# Shaping an antibody for the MANSC domain of Kunitz-type protease inhibitor 1

A binder for this site must cover hydrophobic side chains on a set of strands while accommodating the polar and charged groups beside them. The target is the MANSC domain of human Kunitz-type protease inhibitor 1, and the binder is an antibody Fv. Every complex described here is modelled, so the structures and binding outcomes are predictions rather than measurements.

Target sequence: GVPGFVLDTNASVSNGATFLESPTVRRGWDCVRACCTTQNCNLALVELQPDRGEDAIAACFLINCLYEQNFVCKFAPREGFINY

Starting antibody: VH: QVELVQSGAEVKKPGESLKISCKGSGYNLGFFHIGWVRQAPGKGLEWMGEIAFTRLKAEYSPSFQGQVTISADKSISTAYLQWSSLKASDTAMYYCARIWYFDRVIDYWGQGTLVTVSS VL: DIALTQPASVSGSPGQSITISCTGTSSDIGNYIIISWYQQHPGKAPKLMIYEDSKRSSGVSNRFSGSKSGNTASLTISGLQAEDEADYYCSSYIDSLKRHVFGGGTKLTVL

Modelled complex:
């Protein structure tokens, strides 16, 4: 995973990104697995809980970053997130 | 089409309770917070607090902590702002607003709910 | 604590450019605070115009531009039109404090 970045919401959506789902899962790996089983998912964005890291996460976001076969998501620096 | 639809105007007396609502549609609620903003007559905008649908956890402005309750029902995409005992100084327009989860930008506003508290 | 200070009012004539300032109480505003700008017509809900200091929201005219230098953010409206007459608010989310802050608002009058 790539830590320290978060999605730039408006830039990504304006370029064609799609928000798919925000499932309730307990671990970062479970978020990645959810992405693998979700049609068109190619980014799993994980929000970490303080002091827990990937062992217990605060949120999971599934995103389609491909538009017309191009990766269109944009990112901004922010601690507490990991991109898969 | 993104919409935030608020409950209708309220006329209340001091001491009464009130719960107003904000229903969101046309977007994935898990990617956003819903915030509440007060605007007293002729005055500016004041952020009261916000709630994340992913964990149903509210955050409050220090000025409003303990004064109101912000809650949500994820199953019907609705956030609430609630008073246990209204005061005349609570007379204001109350907006709900959609807040980007990541960037914390307020990008869409409900139509407002006018609350009038008078004896 | 962070407060955002705006002039109470500004005015301009049609066709002119005007600038509305938003100044923080902290010398760190340029390094830590990211500014959004909102337009509110009388009786209407606010509308997002500029986010991340200078990015226009979707559907917002390129007559509106935002900038930030030092402790001051600015909203500039070029080619002023009658419909630009409204209240304008700057705002920021302060991550370390977990709260949003609005400026006091600026009333723009088009003469």
């Amino acid at each position: 995973g790539v830590p320290g970045f978060v999605l730039d919401t408006n830039a990504s959506v304006s370029n064609g990104a799609t928000f798919l789902e925000s499932p309730t899962v307990r671990r970062g790996w479970d978020c990645v697995r959810a992405c693998c089983t979700t049609q068109n998912c190619n980014l799993a964005l994980v929000e970490l809980q303080p002091d827990r890291g990937e062992d217990a996460i605060a949120a999971c976001f599934l995103i389609n970053c491909l538009y017309e076969q191009n990766f269109v998501c944009k990112f901004a620096p922010r601690e507490g997130f990991i991109n898969y | 089409q993104v919409e935030l639809v608020q409950s209708g105007a309220e006329v209340k007396k001091p001491g009464e309770s009130l719960k107003i609502s904000c229903k969101g549609s046309g977007y994935n609620l898990g990617f956003f917070h819903i915030g509440w903003v007060r605007q007293a007559p002729g005055k500016g905008l004041e952020w009261m607090g916000e709630i994340a649908f992913t964990r149903l956890k509210a955050e409050y402005s220090p000025s409003f902590q303990g004064q109101v309750t912000i809650s949500a029902d994820k199953s019907i995409s609705t956030a609430y702002l609630q008073w246990s005992s209204l005061k005349a100084s609570d007379t204001a327009m109350y907006y709900c607003a959609r807040i980007w989860y990541f960037d914390r930008v307020i990008d869409y506003w409900g139509q407002g709910t006018l609350v009038t508290v008078s004896s | 604590d962070i407060a955002l200070t705006q002039p109470a009012s500004v005015s301009g004539s049609p066709g002119q450019s005007i600038t509305i300032s938003c100044t923080g109480t902290s010398s760190d505003i340029g390094n830590y605070i990211i500014i959004s700008w909102y337009q509110q017509h009388p009786g209407k809900a606010p509308k997002l115009m500029i986010y991340e200091d200078s990015k226009r929201s979707s559907g917002v005219s390129n007559r509106f531009s935002g900038s930030k230098s030092g402790n001051t953010a600015s909203l500039t409206i070029s080619g002023l039109q009658a419909e630009d007459e409204a209240d304008y608010y700057c705002s920021s989310y302060i991550d370390s404090l977990k709260r949003h802050v609005f400026g006091g608002g600026t009333k723009l009058t088009v003469l």

Residues are numbered sequentially along each chain. Each round starts from the best design so far and is compared with it.

## The heavy-chain loops and the target's strands

Round 1. Heavy-chain F31, in CDR-H1, lies against target F19, E21, F61 and I63. What does F31K do?

Prediction: The modelled interaction gets weaker, and the starting design stays. The mutant has no reliable pose, but lysine's charge probably suits this largely hydrophobic patch poorly.

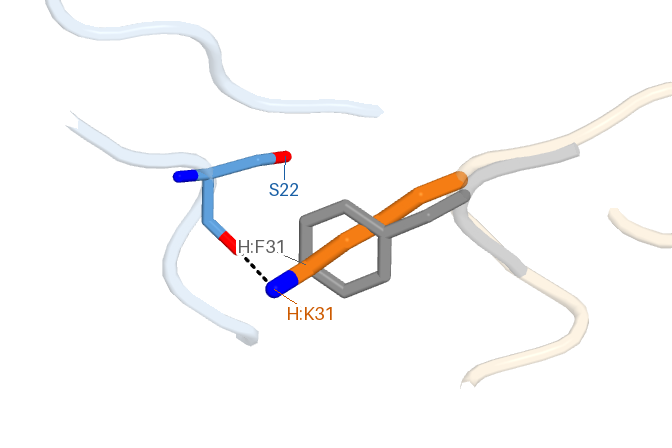
Heavy-chain F31K near target S22, with the old binder laid onto the new pose, the old side chain gray, the new one orange and the target blue. The close-ups each come from a single predicted structure, whose polar contacts are dashed; the text goes by what most predictions agree on, which may be fewer bonds.

Round 2. Heavy-chain Y101, in CDR-H3, touches target E47 and F61 and hydrogen-bonds to E47. How does Y101L fare?

Prediction: It is a slightly better predicted binder and is carried forward. Leucine keeps target F61 but loses E47. The pose shifts: heavy-chain F31 trades target E21 and F61 for L7, V13 and A17, and heavy-chain N28 loses its hydrogen bond to target L20. The small gain may reflect this overall repositioning.

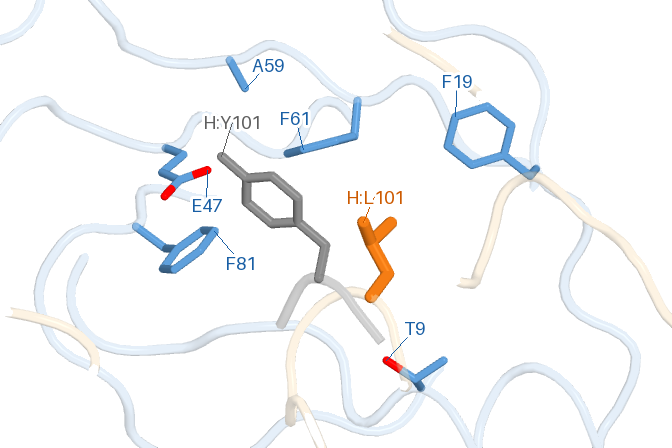
Heavy-chain Y101L among target F19, E47 and F61.

Round 3. Heavy-chain R55, in CDR-H2, hydrogen-bonds to the backbone of target P23, and heavy-chain L101 touches target F61. What follows from R55Y with L101N?

Prediction: The pair makes a poorer predicted binder and is dropped. Its pose is uncertain. Either a lost hydrogen bond or a less hydrophobic partner for target F61 could be responsible.

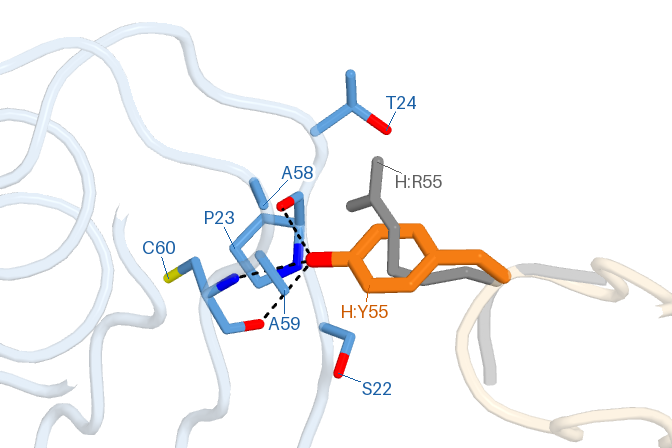
Heavy-chain R55Y beside target S22, P23, T24 and A58.

Round 4. Heavy-chain L101 touches target F61. Its neighbour F102 contacts target V6, L7, L45, F61, I63 and F81, with backbone hydrogen bonds to T9 and R78. What about L101R with F102I?

Prediction: The modelled interaction gets slightly stronger, and both mutations are kept. Arginine retains target F61 and hydrogen-bonds to S22, plausibly because it combines a hydrocarbon stem with a polar tip. Isoleucine nestles among target L7, T9, F19, L45 and F61, without those backbone bonds. The pose shifts again, restoring heavy-chain N28's bond and moving heavy-chain F31 onto target L20 and E21. Neither mutation can take sole credit.

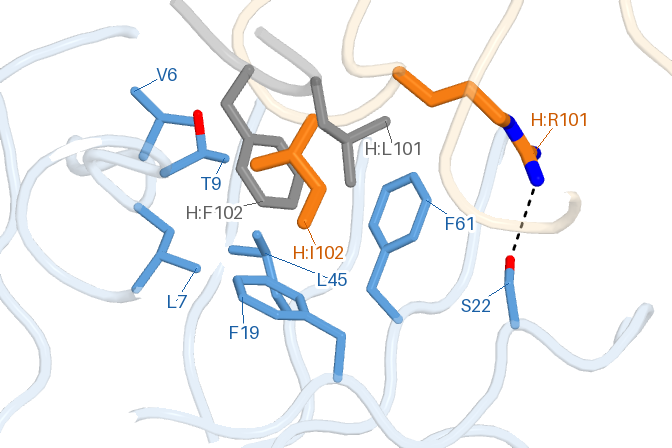
Heavy-chain L101R and F102I with target L7, F19, S22, L45 and F61.

## CDR-H2 and CDR-H1

Round 5. In this pose, heavy-chain T54 and R55 make no lasting contact with the target. What do T54H and R55Y change?

Prediction: Modelled binding is about the same, so neither is kept. Histidine hydrogen-bonds to target T24 and tyrosine to the backbone of target A58, while heavy-chain N28 loses its bond to target L20. The gains and loss may cancel.

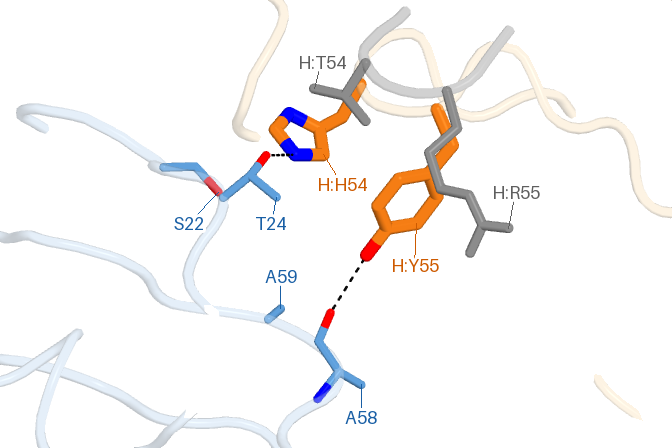
Heavy-chain T54H and R55Y near target S22, T24, A58 and A59.

Round 6. Heavy-chain F53, also in CDR-H2, likewise lacks a stable target contact. What happens when F53L accompanies T54H?

Prediction: This is a better predicted binder, and both mutations are carried forward. Neither new residue steadily touches the target, so the contacts do not explain the gain.

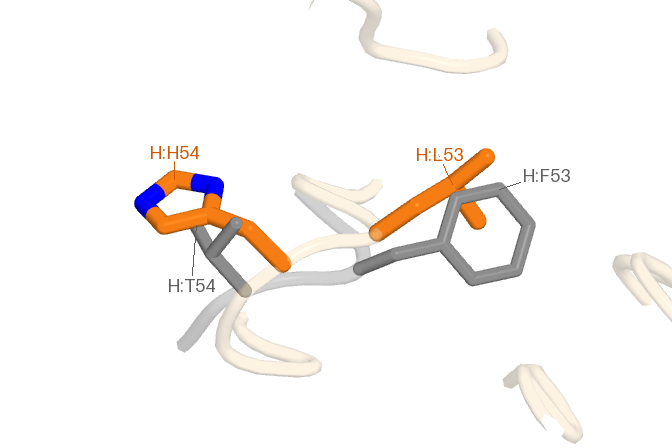
Heavy-chain F53L and T54H, with no target residue close enough to draw.

Round 7. Heavy-chain F31 now rests against target F19, L20, E21 and F61. What is the effect of F31L?

Prediction: The modelled interaction becomes far weaker, and phenylalanine stays. No dependable pose emerges. Since leucine is also hydrophobic, the patch seems to need the size or flat face of the ring.

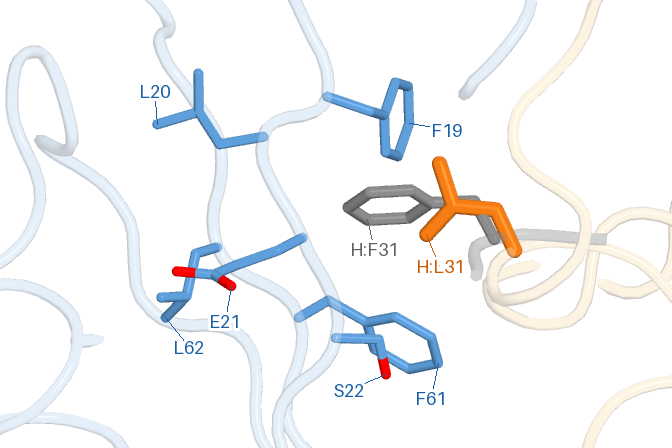
Heavy-chain F31L with target F19, L20, E21 and F61.

## The edges of the interface

Round 8. Light-chain I33, in CDR-L1, and I94, in CDR-L3, have no consistent target partners. How do I33D and I94V fare?

Prediction: Computed binding hardly changes, and both are set aside. Heavy-chain R104 gains a salt bridge to target E47, but neither mutated residue engages the target, which may explain their tolerance.

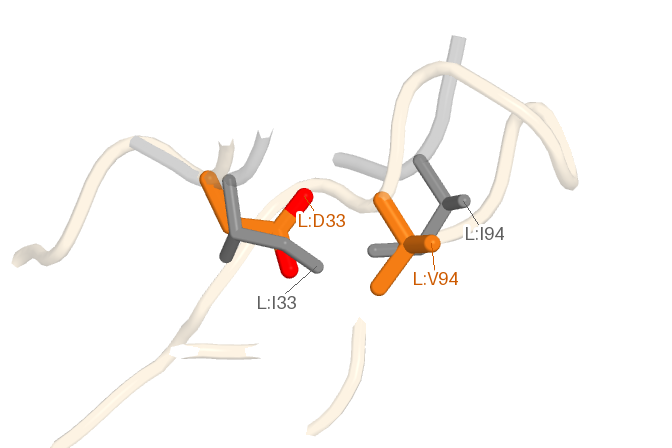
Light-chain I33D and I94V, with no target residue near enough to show.

Round 9. Heavy-chain R55 still has no lasting target contact. What does R55Y do alone?

Prediction: It gives a poorer predicted binder, so arginine remains. Tyrosine gains a hydrogen bond to target T24, leaving the decline unexplained by contacts. In general, a new hydrogen bond need not repay the cost of displacing water.

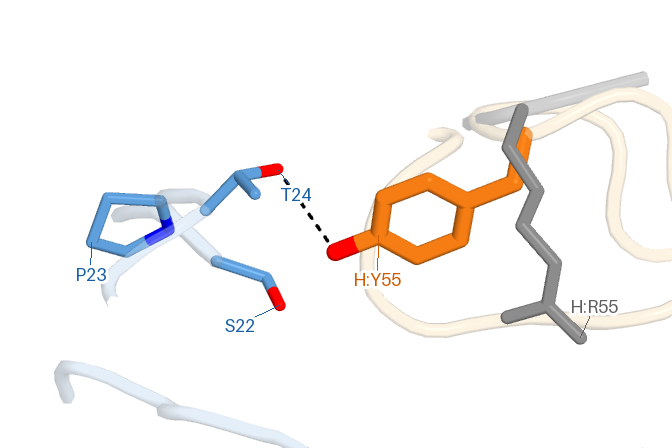
Heavy-chain R55Y beside target S22, P23 and T24.

## CDR-H3 and CDR-L2

Round 10. Heavy-chain R101 contacts target S22 and F61, while light-chain K55, in CDR-L2, forms a salt bridge with target D8. What comes of heavy-chain R101L with light-chain K55N?

Prediction: The modelled interaction gets far weaker, and both are discarded. The antibody cannot be placed with confidence. Leucine served at heavy-chain 101 in round 2, so the cause may be its changed surroundings, the light-chain asparagine, or both.

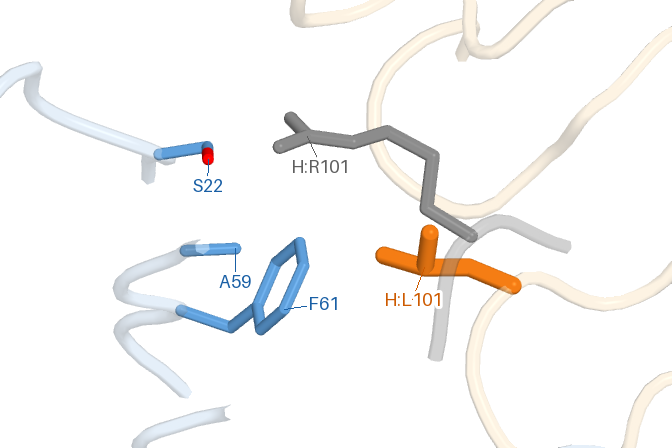
Heavy-chain R101L with target S22, A59 and F61.

Round 11. Heavy-chain I102 sits among target L7, T9, F19, L45 and F61. How does I102M compare?

Prediction: Predicted binding is essentially level, and isoleucine stays. Methionine touches the same residues, and heavy-chain R104 gains a salt bridge to target E47. This patch appears to accept hydrophobic side chains of several shapes.

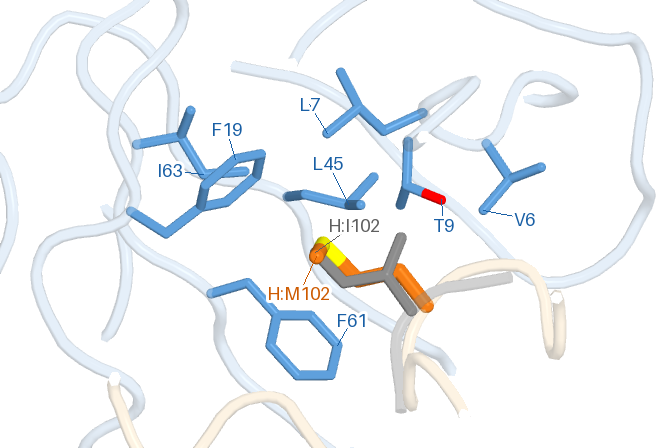
Heavy-chain I102M among target L7, T9, F19, L45 and F61.

Round 12. Heavy-chain I106, in CDR-H3, has no stable target contact, and light-chain K55 pairs with target D8. What about heavy-chain I106T with light-chain K55S?

Prediction: The modelled interaction gets stronger, and both are kept. Threonine makes no lasting contact and serine only grazes target D8, but the backbone of heavy-chain D103 gains a hydrogen bond to target R78. CDR-H3 may settle more favorably, outweighing the lost salt bridge, though either mutation could be the cause.

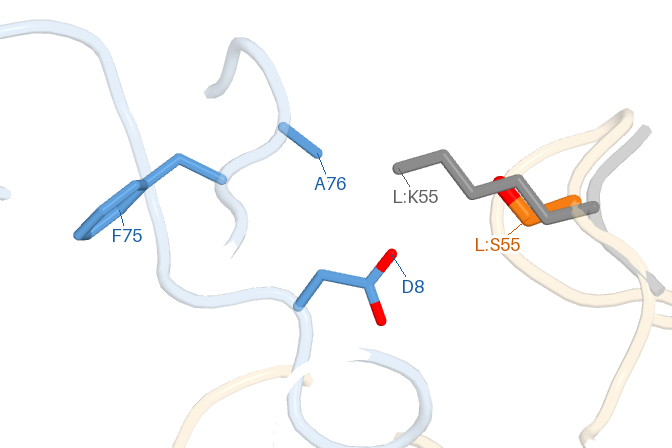
Light-chain K55S near target D8, F75 and A76.

## CDR-H1 and contacts across the site

Round 13. Heavy-chain N28, in CDR-H1, hydrogen-bonds to the backbone of target L20, and heavy-chain I102 covers the patch around target L45. What results from N28W with I102Q?

Prediction: The result is a far poorer predicted binder, which is dropped. Without a trustworthy pose, the cause is open: tryptophan may be too bulky, or glutamine too polar for its hydrophobic surroundings.

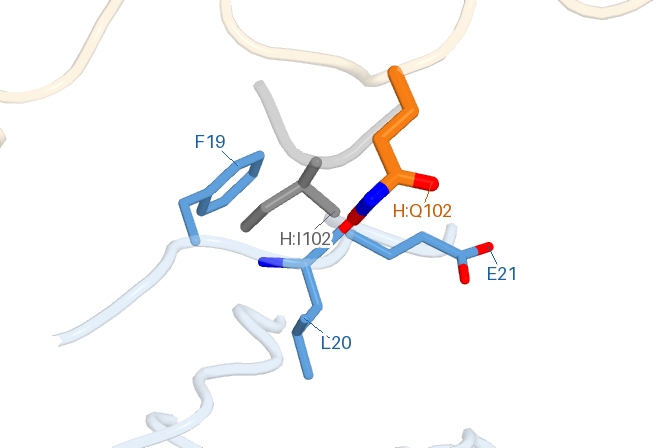
Heavy-chain I102Q with target F19, L20 and E21, the old binder laid onto the new pose.

Round 14. Heavy-chain F31 touches target F19, L20, E21 and F61, and light-chain E52, in CDR-L2, forms a salt bridge with target R78. What do heavy-chain F31I and light-chain E52L do?

Prediction: Modelled binding weakens sharply, and neither is kept. The pose is unresolved. Losing the ring would fit rounds 1 and 7, but removing the charge partner of target R78 may also contribute.

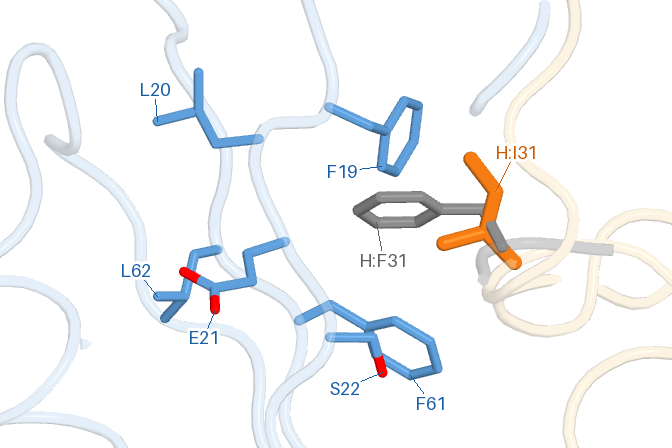
Heavy-chain F31I with target F19, L20, E21 and F61.

Round 15. Heavy-chain N28 bonds to the backbone of target L20, while light-chain S55 just brushes target D8. How does heavy-chain N28H with light-chain S55K fare?

Prediction: The modelled interaction gets weaker, so the best design so far stands. Histidine bonds to the backbone of target F19 instead. Lysine restores the salt bridge to target D8 and light-chain I34 touches target R78, but heavy-chain D103 loses its bond to that arginine. This mirrors round 12 and suggests a cost to lysine, although histidine may share the blame.

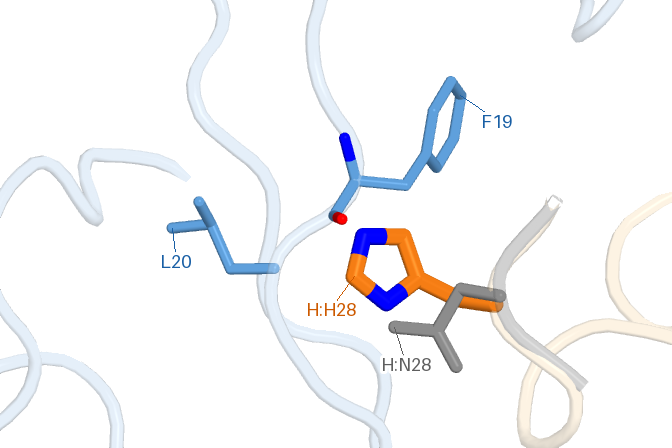
Heavy-chain N28H beside target F19 and L20.

Round 16. Light-chain S58, in CDR-L2, hydrogen-bonds to target S14 and, through its backbone, to target N10. Heavy-chain N28 still bonds to target L20. What follows from light-chain S58T with heavy-chain N28F?

Prediction: The design is a poorer predicted binder and is set aside. Threonine keeps serine's bonds, adds another to target N10 and leans on target S14. Phenylalanine merely skims target L20, E21 and S22, and its inability to replace asparagine's hydrogen bond is the likelier cause.

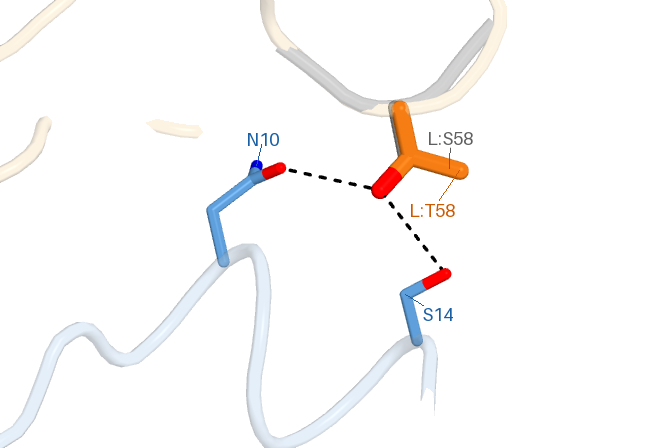
Light-chain S58T with target N10 and S14.

Round 17. Heavy-chain G30, in CDR-H1, scarcely reaches target S22, and light-chain I33 has no regular partner. What is the effect of heavy-chain G30A with light-chain I33D?

Prediction: The modelled interaction is about as strong as before, and neither is adopted. Alanine only grazes target S22, aspartate finds no partner, and light-chain I34 gains contact with target R78. Both mutated positions seem peripheral.

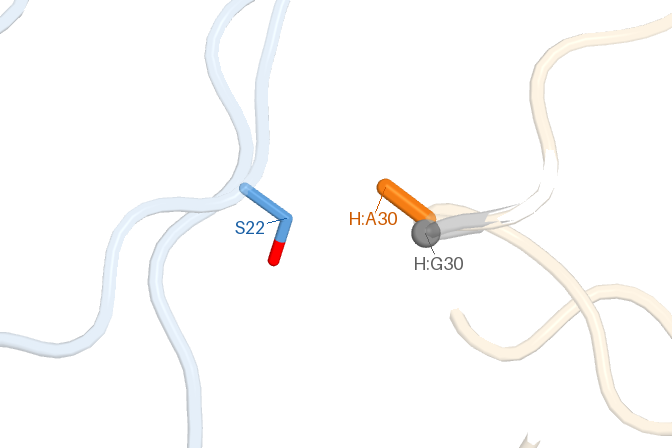
Heavy-chain G30A near target S22.

## The whole interface

The best design overall comes from round 12. It carries heavy-chain F53L, T54H, Y101R, F102I and I106T, plus light-chain K55S. It is a far better predicted binder than the starting antibody, with moderate confidence in its modelled interface.

Final antibody: VH: QVELVQSGAEVKKPGESLKISCKGSGYNLGFFHIGWVRQAPGKGLEWMGEIALHRLKAEYSPSFQGQVTISADKSISTAYLQWSSLKASDTAMYYCARIWRIDRVTDYWGQGTLVTVSS VL: DIALTQPASVSGSPGQSITISCTGTSSDIGNYIIISWYQQHPGKAPKLMIYEDSSRSSGVSNRFSGSKSGNTASLTISGLQAEDEADYYCSSYIDSLKRHVFGGGTKLTVL

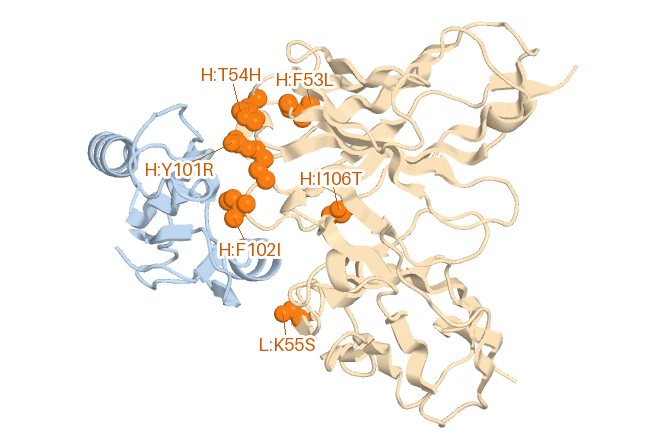
The final complex, with the target pale blue, the binder pale orange and side chains that differ from the start as orange spheres.

The predictions favor a hydrophobic centre over target F19 and F61. Heavy-chain 31 does best as phenylalanine, with both lysine and leucine costly on their own. Heavy-chain 102 accepts isoleucine or methionine against target L7 and L45. Beside it, arginine at heavy-chain 101 both lies against target F61 and bonds to S22, although its benefit is never isolated.

Around that centre, the favored design makes polar contacts: heavy-chain N28 with the backbone of target L20, heavy-chain D103 and light-chain E52 with target R78, and light-chain S58 with target N10 and S14. Two pairs also improve predicted binding with little direct contact: heavy-chain L53 with H54, and heavy-chain T106 with light-chain S55.

The predictions argue against replacing heavy-chain F31 or putting tyrosine at heavy-chain 55. Less certainly, because the mutations come in pairs, they disfavor aromatic residues at heavy-chain 28 and glutamine at heavy-chain 102. An extra salt bridge or hydrogen bond at the rim is not enough by itself to make a better predicted binder.